Reshaping a minibinder against a diguanylate cyclase domain

A phenylalanine, the only aromatic residue in the site, sat on a strand of the target, a diguanylate cyclase domain-containing protein from Gammaproteobacteria. Nearby lay an aliphatic surface rimmed with charges. Every structure and binding effect described here was computed, and none was measured.

Target sequence: AHDSLTGLPNRVTFNELLDQSIKLARRDQSKCAVLFIDLDRFKIINDSLGHAAGDLLLVETSRRLRACLAESDVVARFGGDEFVVILN

Starting binder, 85 residues: LKDLSKRQRQSIIKIVRSMLQLFKEAREKGHKKLKGPTIIIVHDGYIYHIKGGKVRIYRYDEENLSKPPVFIKEMDLEDFLKELQ

Structure prediction before any mutation:
């Protein structure tokens, strides 16, 4: 299940991937990190400049986050203004 | 964060810098009230709260999540990123 605007995994898919990451980290005696990225005051952008402007910011956020990650890493969108990353 | 691989640490640096740049660009294009981003890193019993050019570091008990995290220290974001390199 994926977020239709950004194409990223949603919360349900992310939770499945996180569970897999934790199991692999334990097996390999390695560590992962979880990052939460919040677009503070995102609602103000939608309210003042319209939803099209907000959607562009979300899409660009998704693109830039993906560009920072390896294929083994995960980025997901949880809802309006929250993104979560797993660094495997 | 020292126990992360070099690749993982570089990814963190890239994420933080890319998000800061994106928000700077958005504010310059007229989104002046846009604040943030807020980035929270959770790793190995520590929480790193990145906001406003500062990093606040907390320790939490992985075996007792009902206890609130304990504040450890605050540092400048640039110093934090240099330590990750």
């Amino acid at each position: 299940a994926h977020d239709s605007l950004t194409g990223l995994p949603n919360r349900v898919t992310f939770n499945e991937l996180l569970d897999q990451s934790i199991k692999l980290a334990r097996r390999d005696q390695s560590k992962c990190a979880v990052l939460f990225i919040d677009l503070d005051r995102f609602k103000i952008i939608n309210d003042s400049l319209g939803h099209a402007a907000g959607d562009l910011l979300l899409v660009e956020t998704s693109r830039r986050l993906r560009a920072c990650l390896a294929e083994s890493d995960v980025v997901a969108r949880f809802g309006g203004d929250e993104f979560v990353v797993i660094l495997n | 964060l020292k126990d992360l691989s070099k690749r993982q640490r570089q990814s963190i640096i890239k994420i933080v810098r890319s998000m800061l740049q994106l928000f700077k660009e958005a504010r310059e294009k007229g989104h002046k009230k846009l604040k943030g981003p807020t980035i929270i890193i959770v790793h190995d019993g520590y929480i790193y709260h990145i906001k406003g050019g500062k990093v606040r570091i907390y320790r939490y008990d992985e075996e007792n999540l009902s206890k609130p995290p304990v504040f450890i220290k605050e540092m400048d974001l640039e110093d934090f990123l240099k330590e990750l390199q």

The binder laid its first helix across that surface and paired its first strand with the target's Val34, Phe36 and Asp38. Each step made substitutions in the baseline, the best design up to that point. Substituted residues below belong to the binder, and their partners to the target.

Step 1 made R7A and Q8M in the first helix. Arg7 had touched Ala70, formed a salt bridge with Asp73 and hydrogen-bonded to the Asn88 backbone; Gln8 had bonded to the backbones of Lys31 and Asn88. Predicted binding stayed about level, and the baseline stood. Ala7 lost contact, while Met8 lay against Cys32, Leu87 and Asn88, perhaps making up in burial for the lost polar bonds.

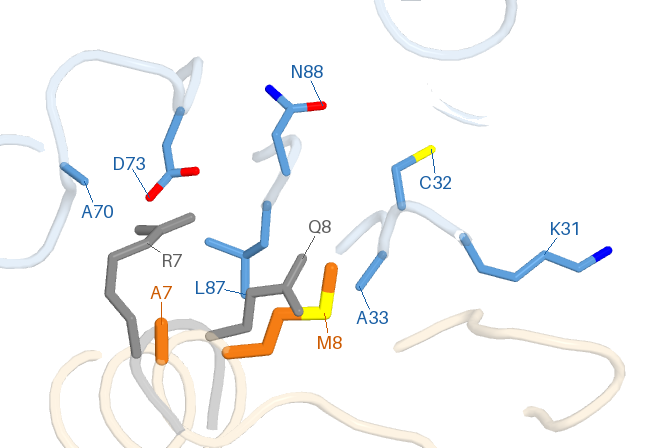
R7A and Q8M near the target's Lys31, Asp73, Leu87 and Asn88, with old side chains gray, new ones orange and target residues blue. Here and below, any dashes link polar atoms that lie close in one sampled model; only those that persist from model to model count as bonds in the text.

Step 2 combined T38Y and D44N. On the strand, Thr38 had paired with Asp38 and hydrogen-bonded to Asp40; just beyond it, Asp44 had formed a salt bridge with Lys31. The variant was a weaker predicted binder and was dropped. Tyr38 kept both interactions, whereas Asn44 offered Lys31 only a neutral hydrogen bond, so the missing charge was a plausible cause.

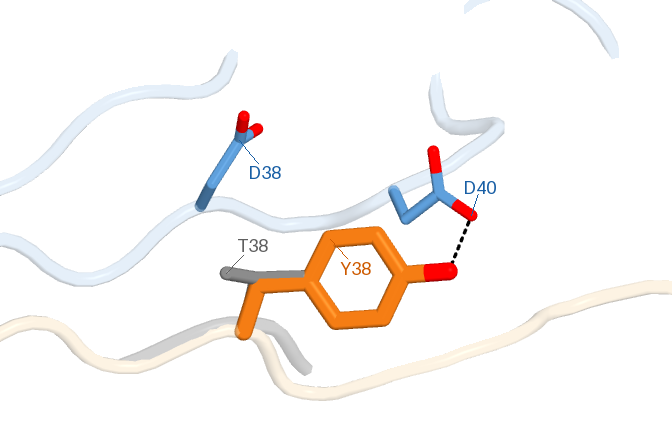
T38Y with the target's Asp38 and Asp40.

Step 3 made K35P and I40Y. Lys35, in a loop, had rested against the like-charged Arg41, and Ile40 had met Phe36 through backbone and side chain. The model left the interface about as strong as before, and neither was kept. Pro35 touched Asp40 and Arg41, and Tyr40 preserved the strand pairing, which relies on backbone atoms.

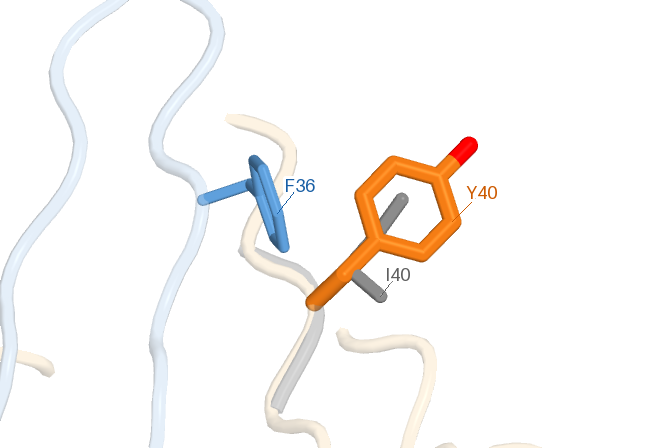
I40Y with the target's Phe36.

Step 4 brought L4K and V42I. Leu4, at the start of the helix, had touched Ala33, while Val42 had paired with Val34 and leaned on Phe36. This variant was predicted to bind more tightly and became the baseline. Ile42 kept the same partners, Lys4 only grazed Asp28 and Ser30, and the binder's Glu62 gained a salt bridge to Lys31. Lysine may have suited that polar rim, but neither substitution was isolated.

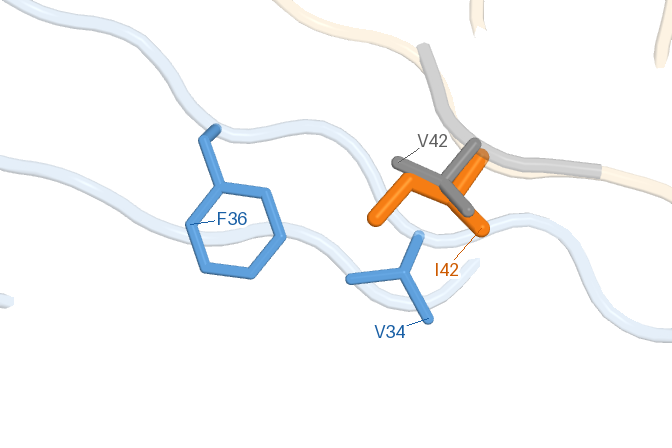
V42I with the target's Val34 and Phe36.

Step 5 tried Q8L and D44Y. Gln8 now bonded to the backbones of Lys31 and Leu87, and Asp44 still paired with Lys31. The predicted effect was unfavorable, and both were discarded. Leu8 and Tyr44 merely rested against Leu87 and Lys31, respectively, and the binder's Glu62 bridge vanished too. Since methionine had been tolerated at position 8, I suspected the lost charge pairs.

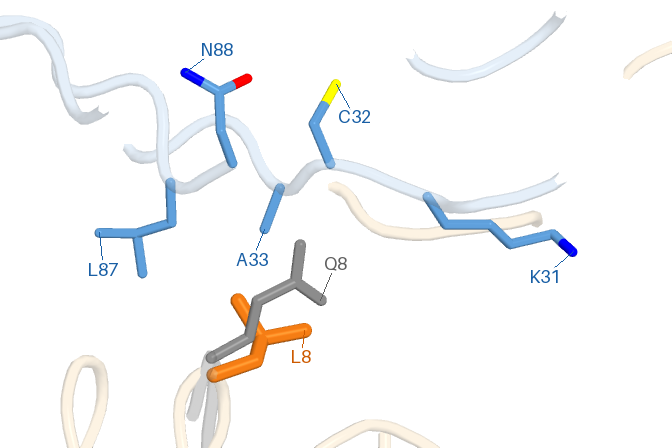
Q8L with the target's Lys31, Leu87 and Asn88.

Step 6 made I13V and I42V. Ile13 had no lasting partner; Ile42 had met Val34 and Phe36. Computed binding was essentially flat, so the baseline remained. Val13 stayed clear of the target, and Val42 kept the backbone pairing but lost Phe36, hinting that Lys4 had mattered more in step 4.

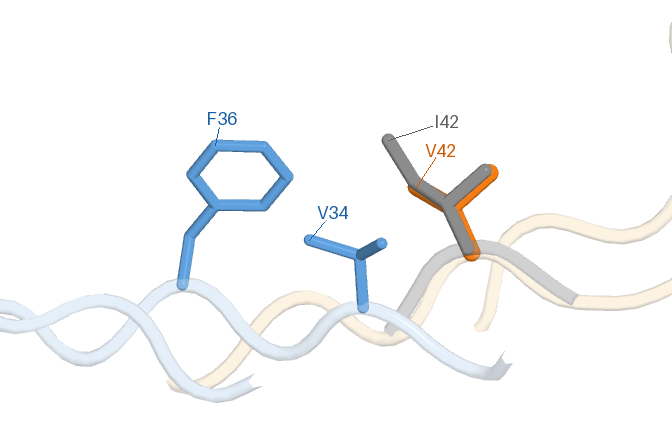
I42V with the target's Val34 and Phe36.

Step 7 paired I15V with L22F, both in the helix. Ile15 had contacted Leu35, Cys68 and Leu87, and Leu22 had lain across Leu57, Glu60, Thr61 and Arg64. The variant was much like the baseline in predicted binding and was not adopted. Val15 no longer reached Leu87, while Phe22 kept all of leucine's partners, suggesting some latitude in hydrophobic size.

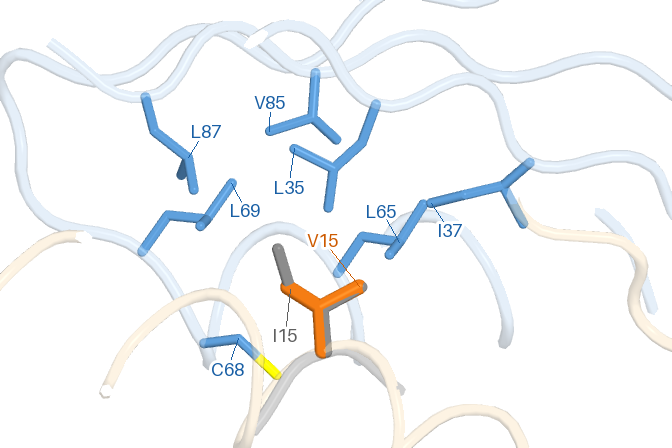
I15V among the target's Leu35, Cys68 and Leu87.

Step 8 made E25D and K33R. Glu25, late in the helix, had formed a salt bridge with Arg64, and the loop residue Lys33 had skimmed Arg41. The model saw little difference, and the baseline held. Asp25 kept the bridge and Arg33 remained marginal, as might be expected with both charges conserved.

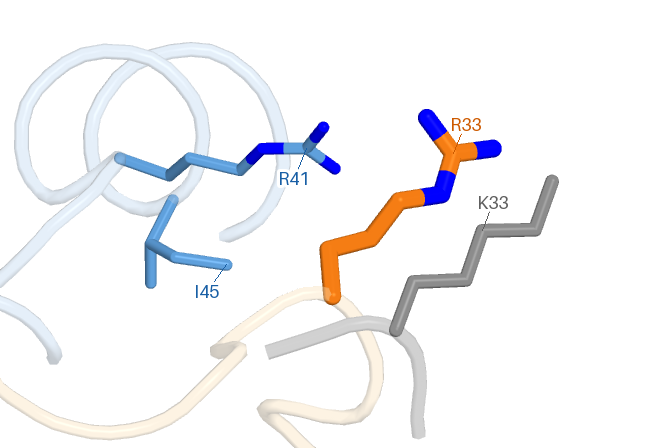
K33R near the target's Arg41 and Ile45.

Step 9 introduced K14V and L22D. Lys14 had lain against Cys68, and Leu22 across the target helix from Leu57 to Arg64. This pair was predicted to bind more loosely and was rejected. Val14 still touched Cys68, but Asp22 traded leucine's packing for salt bridges with Arg41 and Arg64, which probably did not repay the lost hydrophobic cover.

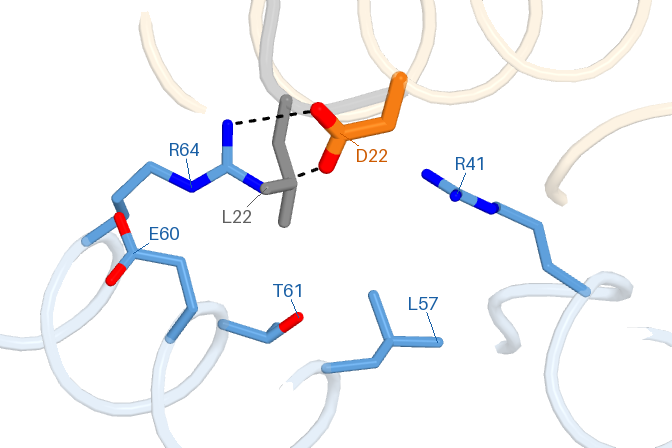
L22D with the target's Arg41, Leu57, Thr61 and Arg64.

Step 10 made E25W and H43I. Glu25 had paired with Arg64, and His43, at the strand's end, had touched Ala33. The computed effect was roughly neutral, and neither was retained. Ile43 still met Ala33, while Trp25 found no lasting partner, so the Arg64 bridge looked dispensable.

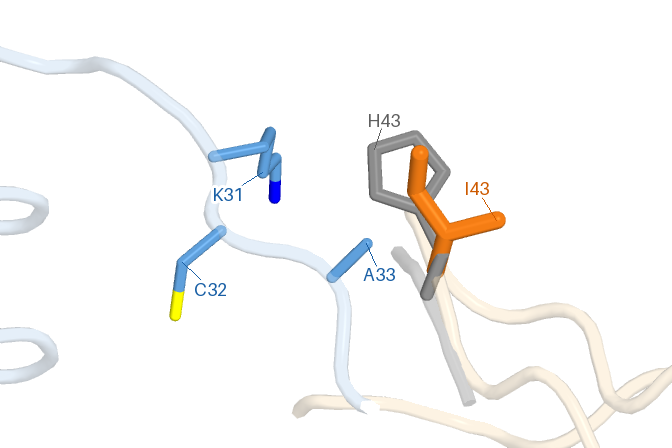
H43I with the target's Lys31, Cys32 and Ala33.

Step 11 combined M19D and E25D. Met19, in mid-helix, had nestled among Ile37, Thr61 and Leu65, with Glu25 bridging to Arg64. Predicted binding fell steeply, and the variant was discarded. Asp19 scarcely reached Ile37 and Leu65, and Asp25 only brushed Arg64. E25D had been tolerated earlier, so the likely cause was a short, charged side chain facing a hydrophobic patch.

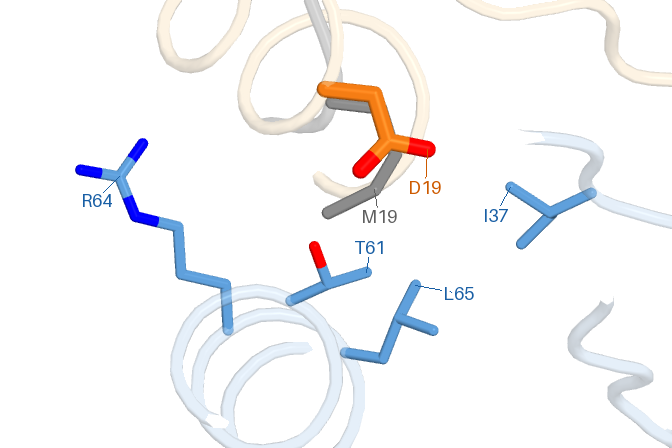
M19D among the target's Ile37, Thr61 and Leu65.

Step 12 tried K14V and E25P, replacing the residues that met Cys68 and Arg64. The result was a weaker predicted binder, and the baseline stayed. Val14 kept Cys68, and Pro25 lost Arg64. Tryptophan had lost that bridge harmlessly, so proline may have strained the helix, though valine, also a poor helix former, could have contributed here and in step 9.

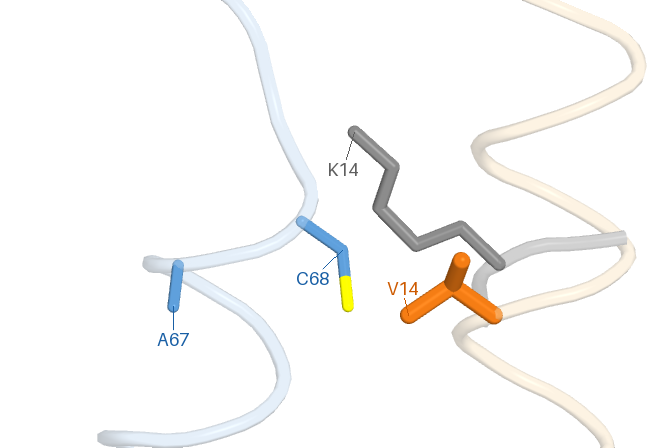
K14V with the target's Ala67 and Cys68.

Step 13 made K33E and H43L. Lys33 had hovered near Arg41, and His43 had touched Ala33. The model indicated a stronger interface, and this became the baseline. Glu33 formed a salt bridge with Arg41 and lay against Ile44, while Leu43 kept Ala33. The charge reversal was the more appealing explanation, although it was not tested alone.

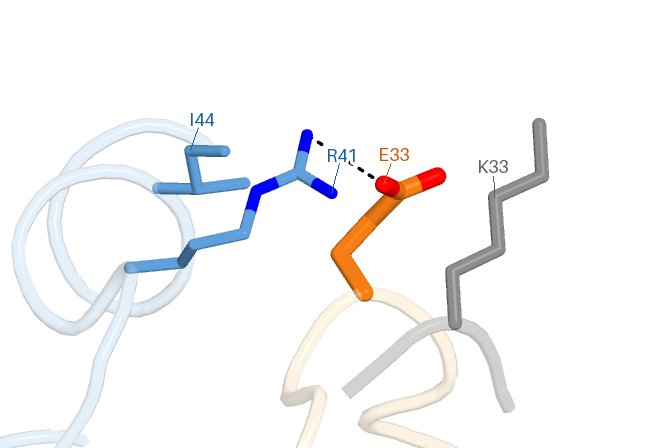
K33E with the target's Arg41 and Ile44.

Step 14 paired I15V with E83S. Ile15 now touched Leu35, Cys68, Leu69 and Leu87; Glu83, in the second helix, had no regular partner. The variant was predicted to bind about as well and was set aside. Ser83 stayed off the target, and Val15 kept only Leu35 and Cys68, which apparently sufficed.

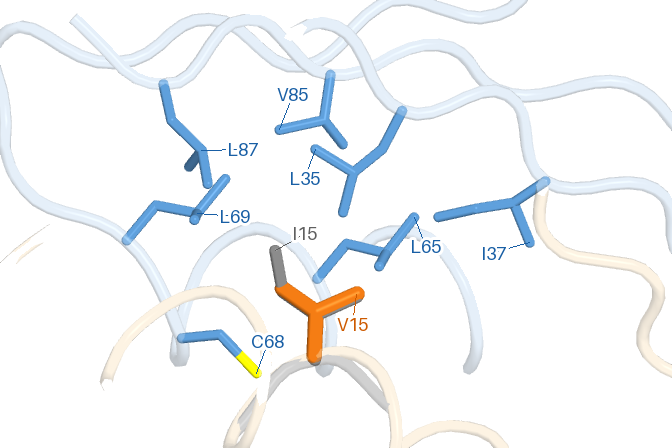
I15V among the target's Leu35, Cys68, Leu69 and Leu87.

Step 15 made I42V and K82R. Ile42 had met Val34 and Phe36, while Lys82 lay away from the interface. The predicted effect was about neutral, leaving the baseline in place. Arg82 gained no partner, and Val42 again held the backbone pairing without Phe36, suggesting that the extra methyl group added little.

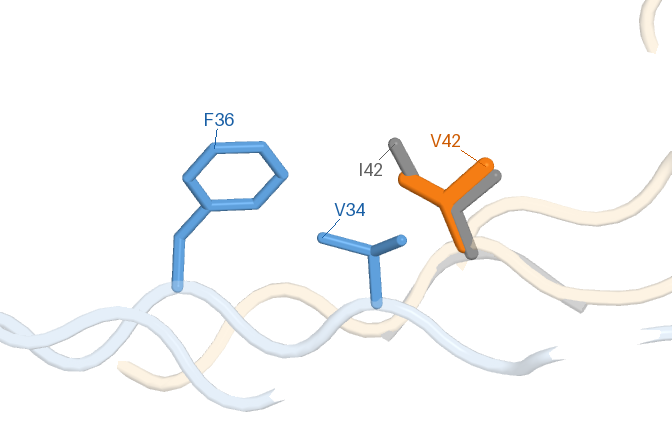
I42V beside the target's Val34 and Phe36.

Step 16 introduced L22R and I41L. Leu22 had covered Leu57, Glu60, Thr61 and Arg64, and Ile41, on the strand, had touched Leu35. Computed binding dropped sharply, and both were rejected. Leu41 kept Leu35, but Arg22 lost Leu57 and Thr61 and put a positive charge beside Arg64. Position 22 seemed to need a hydrophobe, though losing a strand-favoring branched residue at 41 may also have hurt.

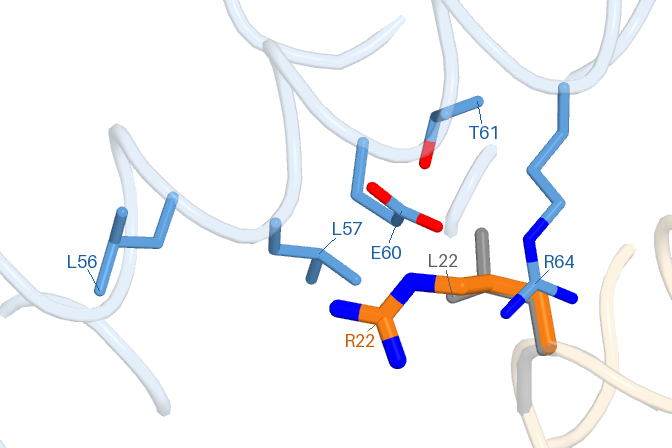
L22R with the target's Leu57, Glu60, Thr61 and Arg64.

Step 17 made K4L and T38I. Lys4 by now hydrogen-bonded to Ser30, and Thr38 to Asp40 while pairing with Asp38. The variant was a weaker predicted binder and was not kept. Leu4 only grazed Lys31 and Ala33, and Ile38 kept the strand pairing but could not bond to Asp40. Either lost hydrogen bond might have been responsible.

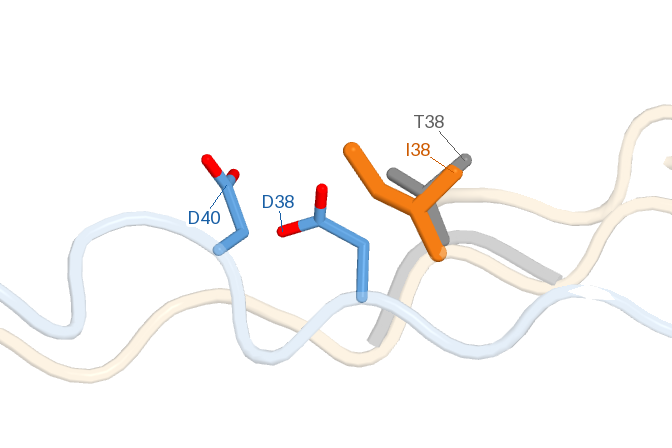
T38I with the target's Asp38 and Asp40.

Step 18 combined Q8R and M19F. Gln8 had bonded to the Lys31 and Leu87 backbones, and Met19 had sat among Ile37, Thr61 and Leu65. The model reported a weakened interface, so the baseline stood. Arg8 kept only the Lys31 hydrogen bond, Phe19 added Leu39, and the binder's Lys4 lost Ser30. The bulkier side chains may have nudged the helix out of place.

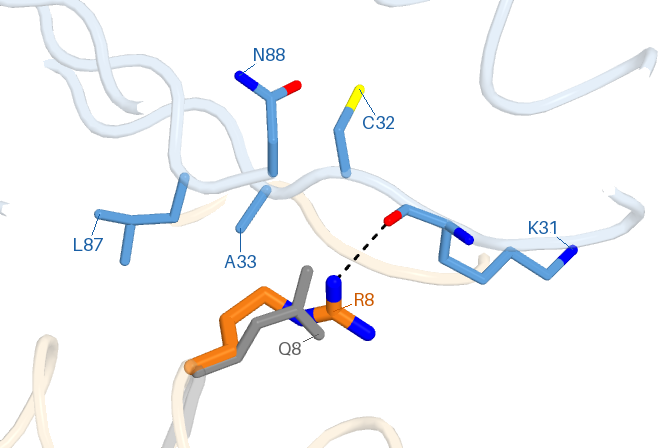
Q8R with the target's Lys31, Ala33 and Leu87.

Step 19 made K4L and I72V. Lys4 had bonded to Ser30, while Ile72, in the fourth strand, had no lasting partner. This variant was predicted to bind more loosely and was dropped. Leu4 again just skimmed Lys31 and Ala33, and the binder's Ile15 lost Leu87. With Val72 off the interface, the result pointed to the loss of Lys4.

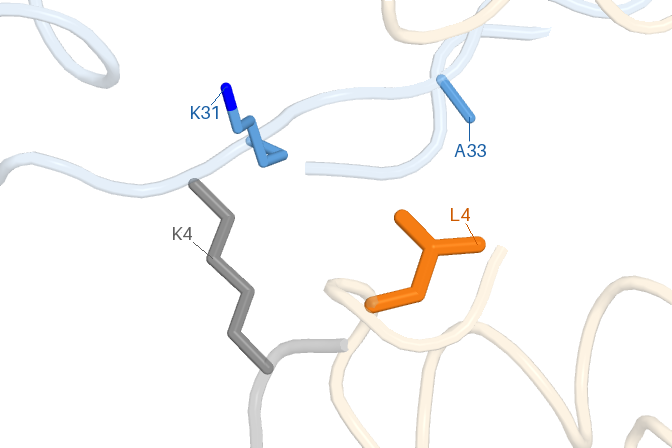
K4L near the target's Lys31 and Ala33, with the old binder laid onto the new pose.

The best design came from step 13 and carried L4K, K33E, V42I and H43L. It was predicted to bind better than the starting binder, with a confidently modelled interface.

Final binder: LKDKSKRQRQSIIKIVRSMLQLFKEAREKGHKELKGPTIIIILDGYIYHIKGGKVRIYRYDEENLSKPPVFIKEMDLEDFLKELQ

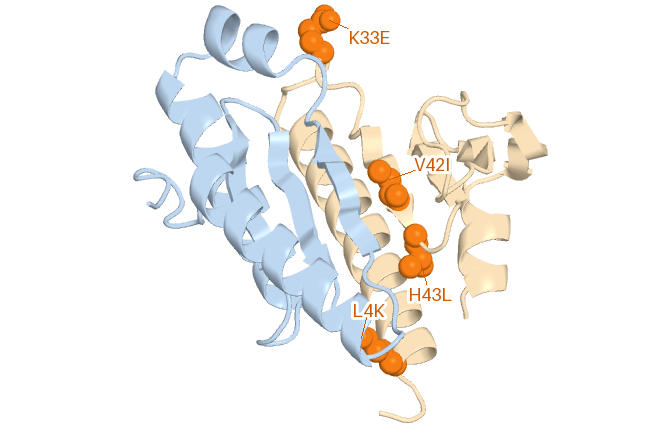
The final complex, target pale blue and binder pale orange, with the side chains changed by L4K, K33E, V42I and H43L as orange spheres.

Overall, the predictions favored a hydrophobic helix face and a paired strand, with complementary polar residues at the edges. In the binder's helix, position 19 did best as methionine against the target's Ile37, Thr61 and Leu65; position 22 took leucine or phenylalanine, and position 15 isoleucine or valine. The strand kept its backbone pairing at 38, 40 and 42 through varied side chains. At the rim, the preferred binder residues were Lys4 by the target's Ser30, Glu33 by Arg41, Thr38 by Asp40 and Asp44 by Lys31.

Because substitutions came in pairs, the warnings remained inferences. The strongest was against charge at binder positions 19 and 22. The predictions also discouraged leucine at 4, removing the acid at 44, valine at 14 or proline at 25 in the helix, and enlarging positions 8 and 19 together.